The target is an endonuclease from Gluconobacter.

Target sequence: MAARLLEERGLTILARRLRTPYGELDLLATDSEWLIAVEVKQRRSLRESASCLTVRQSRRLMEAFEYILLTKPEWNRPNTRFDLIVVDLSGQARRIQDALRQF

Starting nanobody, numbered sequentially along the chain: QVQLVETGGGLVQPGGSLRLSCTASGFNLGVIGERWVRQAPGKGLEWLSGIFVLGVIKTYADSVKGRFTISRDNAKNTLYLQMNSLQPDDTAVYFCAAVGYDEDDEDEDPEPKEYWGQGTQVTVSS

Folding the sequences together gives this model.
Amino acid sequence: MAARLLEERGLTILARRLRTPYGELDLLATDSEWLIAVEVKQRRSLRESASCLTVRQSRRLMEAFEYILLTKPEWNRPNTRFDLIVVDLSGQARRIQDALRQF
Amino acid sequence: QVQLVETGGGLVQPGGSLRLSCTASGFNLGVIGERWVRQAPGKGLEWLSGIFVLGVIKTYADSVKGRFTISRDNAKNTLYLQMNSLQPDDTAVYFCAAVGYDEDDEDEDPEPKEYWGQGTQVTVSS
């Protein structure tokens, strides 16, 4: 579901369920300019999307992404972003771009 | 008790360089991010640069991009700002700030706090 949404937007999936010492990244997607880490959350409604990540989880996801940037330079792009995709029980989705920037 | 201390300010001629340091001490902080901010005489605070948890993702304000470089030495718990091509408009008090939470807090979603240093003066003048 989430991977298909990213592919429809012109992104290529580099990795799924990528393990790191700081945790697992759900998806890593790219084009010529962007490398985007994506966390996918399922909730009862999209209304809950603003509160899907705790502070501790947000930190560990960013550490995991930074770890990948450090250890996989062949995947680096000029721009990086962390996005959240929230999927409700009906399969509808909301993408929150740049979900961890403000930390 | 959390303490951030800036050093490295001073007087420099236009076109010169300085490296600021910010050393953190006194707490078990889960650092989310660190940043440099400045305040010129009579002006508000201006965010300059930020650095994320592992020191890999770095951001810069357009006004300093290409001239300033943020970095961190985790072993020394020290944040740096290398400032090149300094001009009189860069004259300001420079602050480091950190955002984080108490690592010993048992709350899964603890409230993050901002911590600020006292600032260091940089003066760019002939």

Every structure here is computed rather than measured, and every binding outcome is a prediction drawn from a modelled interface.

## Round 1

What does G55->Y + I57->E + Y101->Q do to the starting nanobody?

Predicted binding is much weaker, so the start remains the template. Originally, G55 and I57 in CDR2 make backbone hydrogen bonds to target E66, I57 rests against target F65 and L69, and Y101 in CDR3 covers target V55, R56 and R59. The variant cannot be placed reliably; crowding at 55 or charge at 57 may contribute.

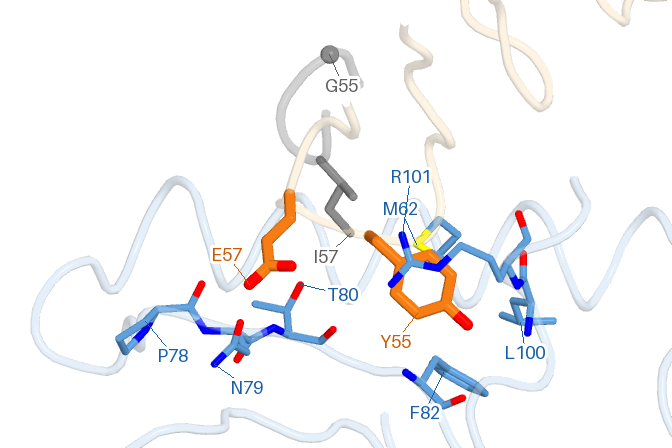
G55->Y + I57->E overlaid on the template's pose near target M62, T80 and F82, with old side chains gray, new ones orange and target residues blue. Each close-up shows one of several predicted models, with close polar atoms joined by dashes; the text goes by what most predictions agree on, which may be fewer bonds.

## Round 2

How does G30->W + Y101->E fare?

It underperforms in silico. G30 in CDR1 only grazes target R59 in the template, while Y101 supplies aromatic packing that glutamate probably cannot reproduce. Without a dependable pose, the cause stays uncertain.

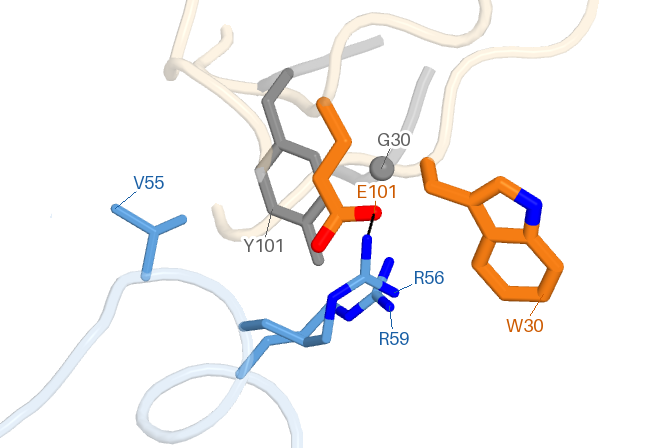
G30->W + Y101->E beside target V55, R56 and R59.

## Round 3

What follows from L54->M + K113->L?

The pair is predicted to be advantageous and becomes the template. In CDR2, M54 keeps leucine's contacts with target Y22, E63 and E66 but drops Y67, while binder V53 gains target M62. Position 113 has no steady contact before or after. Flexible methionine may let the loop settle, though neither replacement is tested alone.

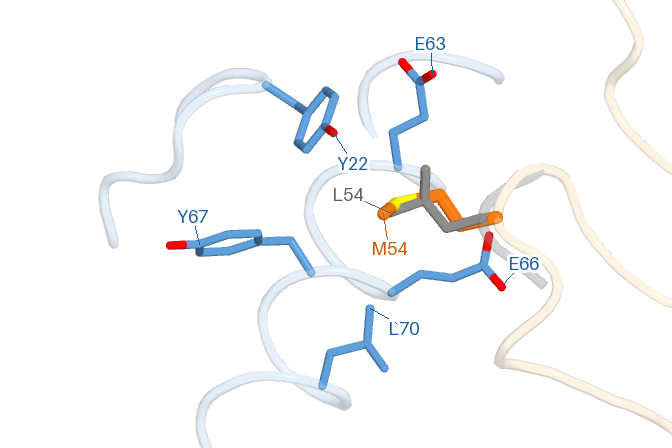
L54->M among target Y22, E63, E66 and Y67.

## Round 4

What about G30->Q + M54->F + V56->N?

Predicted binding is weaker. Q30 adds a hydrogen bond to target R59, and N56 one to target E66. However, F54 loses target Y22, N56 loses target L69 and L70, and binder E103 loses its salt bridge to target R59. The new polar bonds apparently do not repay these losses.

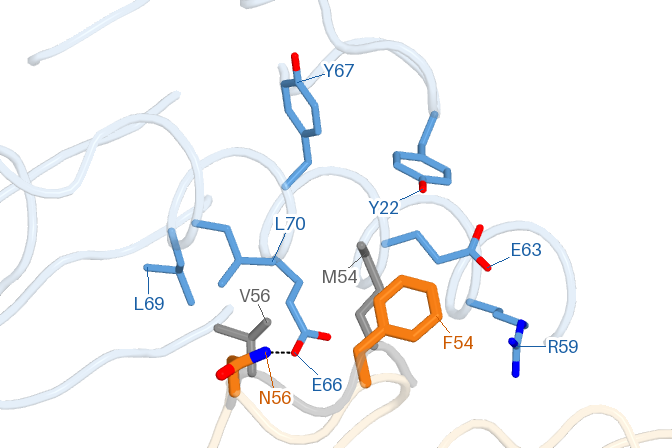
M54->F + V56->N near target Y22, E66, L69 and L70.

## Round 5

How does the template respond to I32->W + G55->I?

The pair is predicted to be severely damaging. No credible pose emerges to replace the one where I32 touches target V55 and F103 and G55 bonds to target E66. Glycine permits backbone shapes that branched isoleucine resists, which may matter here.

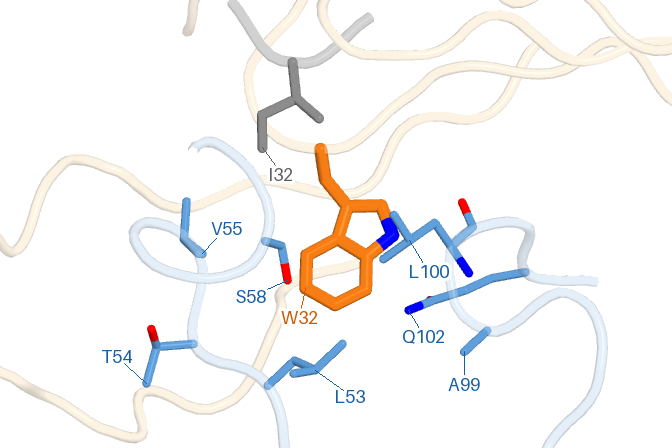
I32->W near target T54, V55 and S58.

## Round 6

What happens with V99->M + D105->W in CDR3?

This variant is expected to be a weaker binder. M99 touches target F103 as valine did, but W105 gives up aspartate's backbone hydrogen bond to target R56. Binder Y101 and E103 also release target R59, suggesting a poorer fit between this acidic loop and the target's arginines.

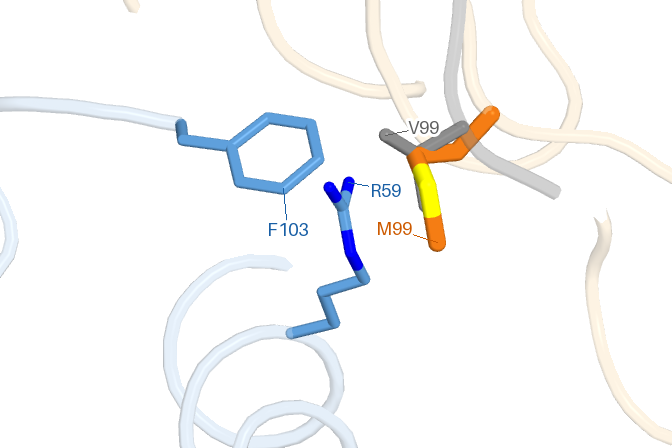
V99->M with target R59 and F103, the template overlaid on the new pose.

## Round 7

Where does G30->W + F52->Y lead?

It leads to weaker predicted binding. W30 leans on target R59, while Y52 keeps target M62 and adds hydrogen bonds to the backbone of target L100 and R101. The salt bridge from binder E103 to target R59 disappears, which may offset those gains.

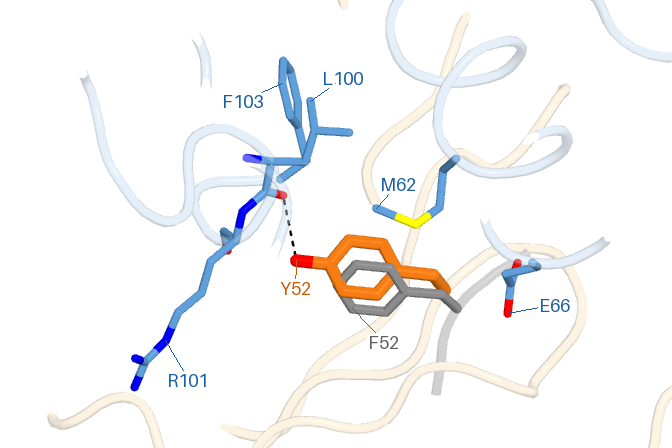
F52->Y beside target M62, L100 and R101.

## Round 8

How does F52->I + E108->Q compare with the template?

It underperforms in silico. I52 keeps target M62 and adds E66 and F103, while position 108 still only brushes target T54 and R56. Binder V53 loses its backbone bond to target E66, but the contacts offer no clear explanation.

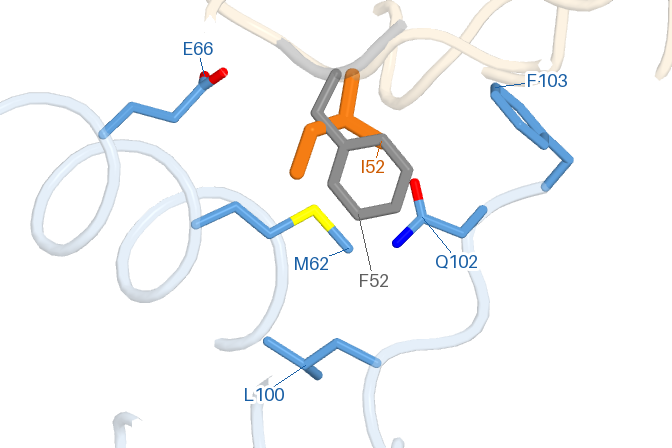
F52->I among target M62, E66 and F103.

## Round 9

What is the effect of V53->L + V56->N?

It is predicted to be tolerated, with about the same binding, and is not carried forward. L53 keeps target M62 and E63 but loses R59 and the bond to E66. N56 trades target L69 for an extra hydrogen bond to E66. With contacts also shifting elsewhere, gains and losses seem to cancel.

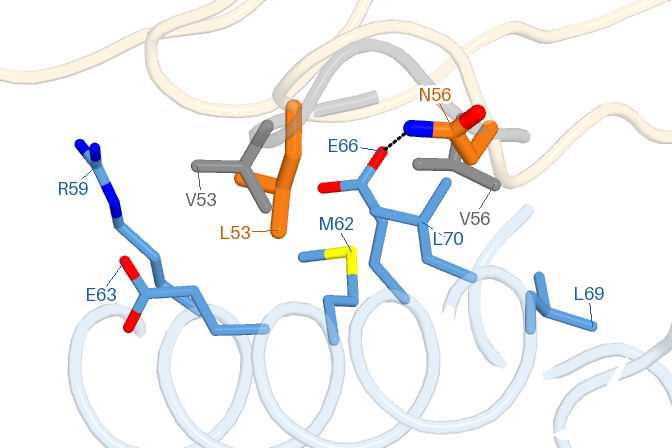
V53->L + V56->N along target R59, M62, E66 and L69.

## Round 10

What comes of I32->P + M54->L?

The pair is predicted to be damaging. P32 loses isoleucine's hold on target V55 and F103, and the restored L54 keeps target E66 but misses Y22 and E63. Proline may distort CDR1, although the reversal at 54 could also contribute.

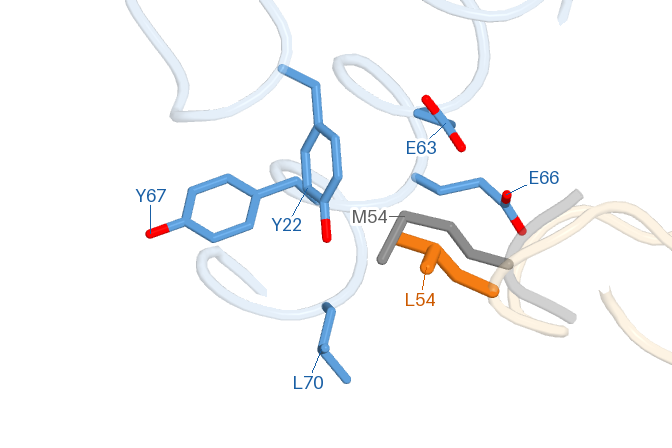
M54->L near target Y22, E63 and E66.

## Round 11

How does R35->W + F52->L perform?

A weaker binder is expected. Like arginine before it, W35 only skims target F103. L52 shifts from target M62 to F103, and binder V53 loses target R59. Every variant lacking F52 has underperformed, hinting that phenylalanine suits this spot, though each carries another replacement.

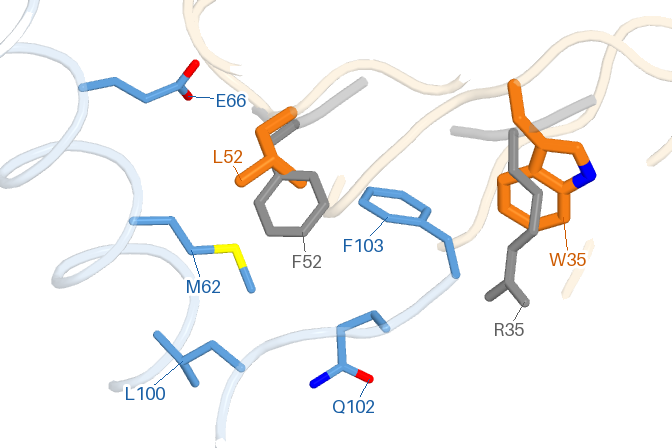
R35->W + F52->L with target M62, Q102 and F103.

## Round 12

What does G55->R + V56->N + V99->W bring?

Predicted binding is far weaker, and the pose is unresolved. In the template, G55 and V56 hold target E66 through their backbone, and V99 meets target F103. Since N56 appeared in a tolerated pair, bulk at 55 or 99 is the likelier cause.

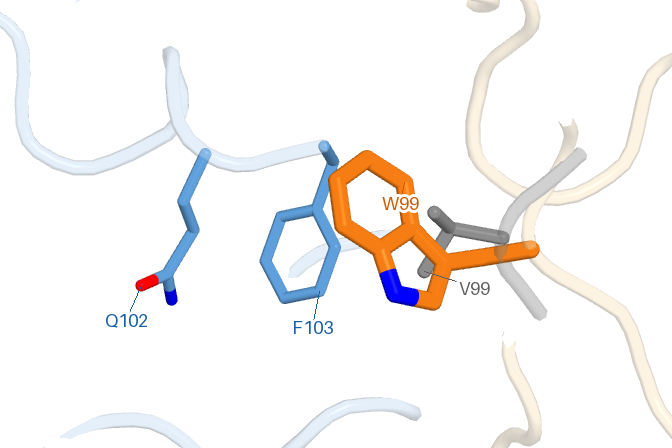
V99->W overlaid on the template's pose beside target Q102 and F103.

## Round 13

And V53->Y + I57->L + Y101->E?

This set underperforms heavily in silico and yields no trustworthy pose. All the original residues lie against the target's helix: V53 at M62 and E63, I57 at F65 and L69, and Y101 at R56 and R59. Altering them together may disrupt too much packing.

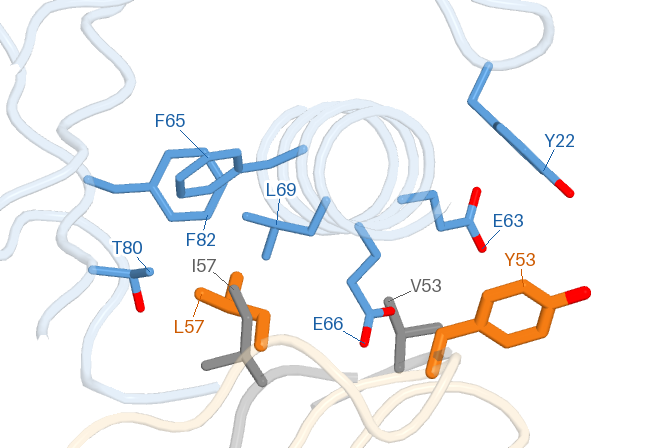
V53->Y + I57->L near target E63, F65, E66 and L69.

## Round 14

How does I32->F + G33->A + E106->D turn out?

It outperforms the template in silico and takes its place. F32 loses isoleucine's contacts, but A33 now sits against target F103, which glycine hardly reached. D106, previously out of contact, just grazes target R56. Binder F52 gains target R59, E63 and E66 as binder V53 loses its packing. The benefit may come from this rearrangement.

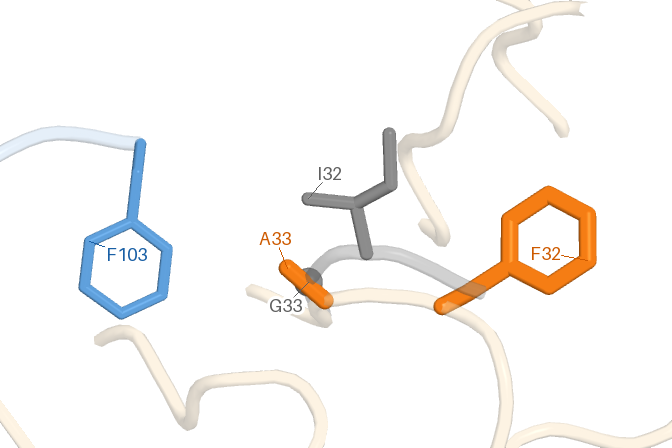
I32->F + G33->A beside target F103, the template overlaid on the new pose.

## Round 15

What results from V31->H + D109->N?

Predicted binding is stronger, and both replacements enter the template. H31 gives up valine's backbone bond to target R59. N109 retains aspartate's contact with target T54 and its bond to the V55 backbone, and adds packing against V55, where a neutral amide may sit more comfortably. Binder R35 also gains a hydrogen bond to the backbone of target F103.

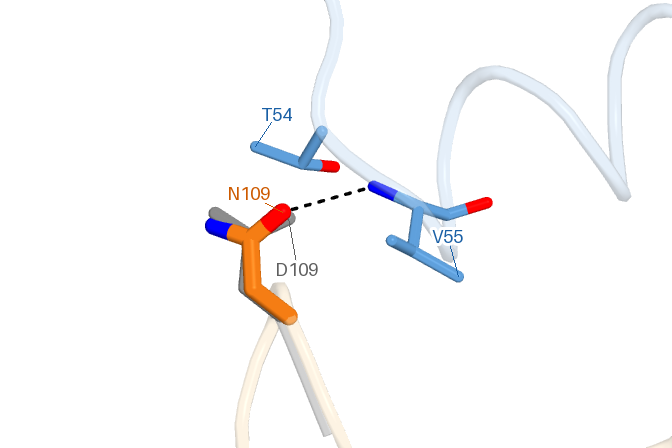
D109->N beside target T54 and V55.

## Round 16

What does G55->Y + V56->L do?

It is predicted to be highly damaging. In the template, both backbones bond to target E66 and V56 nestles against target L69 and L70; the variant has no reliable pose. As with the other replacements of G55, a side chain there may not fit the loop.

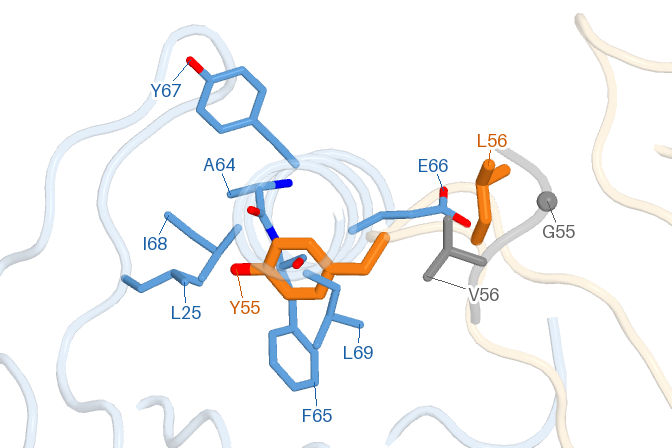
G55->Y + V56->L overlaid on the template's pose near target F65, E66 and L69.

## The resulting design

Which design comes out best?

The template from round 15 is expected to be a much stronger binder than the start, with moderate confidence in its modelled interface. It carries V31->H + I32->F + G33->A + L54->M + E106->D + D109->N + K113->L.

Final sequence: QVQLVETGGGLVQPGGSLRLSCTASGFNLGHFAERWVRQAPGKGLEWLSGIFVMGVIKTYADSVKGRFTISRDNAKNTLYLQMNSLQPDDTAVYFCAAVGYDEDDDDENPEPLEYWGQGTQVTVSS

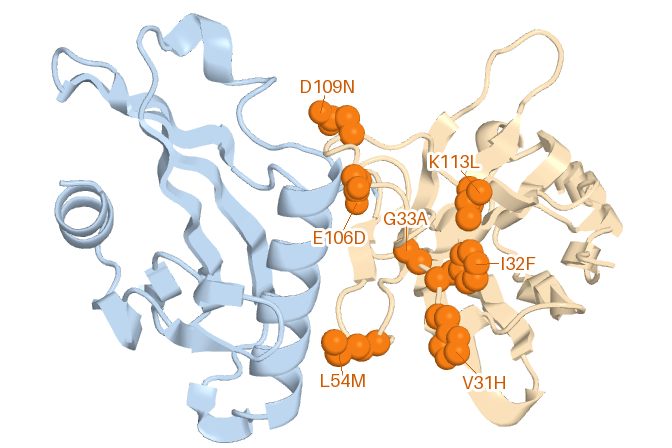
The final complex, with the target pale blue, the binder pale orange and side chains that differ from the start as orange spheres.

What does this target want from a binder?

The predictions favor a hydrophobic CDR2 whose backbone, from 54 to 57, hydrogen-bonds to target E66. Aromatic F52, flexible M54 and branched V56 and I57 cover target Y22 and the helix around M62 and L69, with glycine kept at 55.

They also favor a polar, largely acidic CDR3. D102, D105 and D107 make backbone bonds to target R56, E108 and neutral N109 hold target T54 and V55, and Y101 meets target R59. At the target's tail, small A33 and basic R35 engage F103, while binder W47, T59, Y60 and acidic D62 surround target R101.

Because replacements always come in groups, the cautions are inferences. The predictions argue most against bulk at binder position 55, and also against replacing F52 or Y101 or enlarging G30. Extra hydrogen bonds do not ensure stronger predicted binding when existing contacts are lost.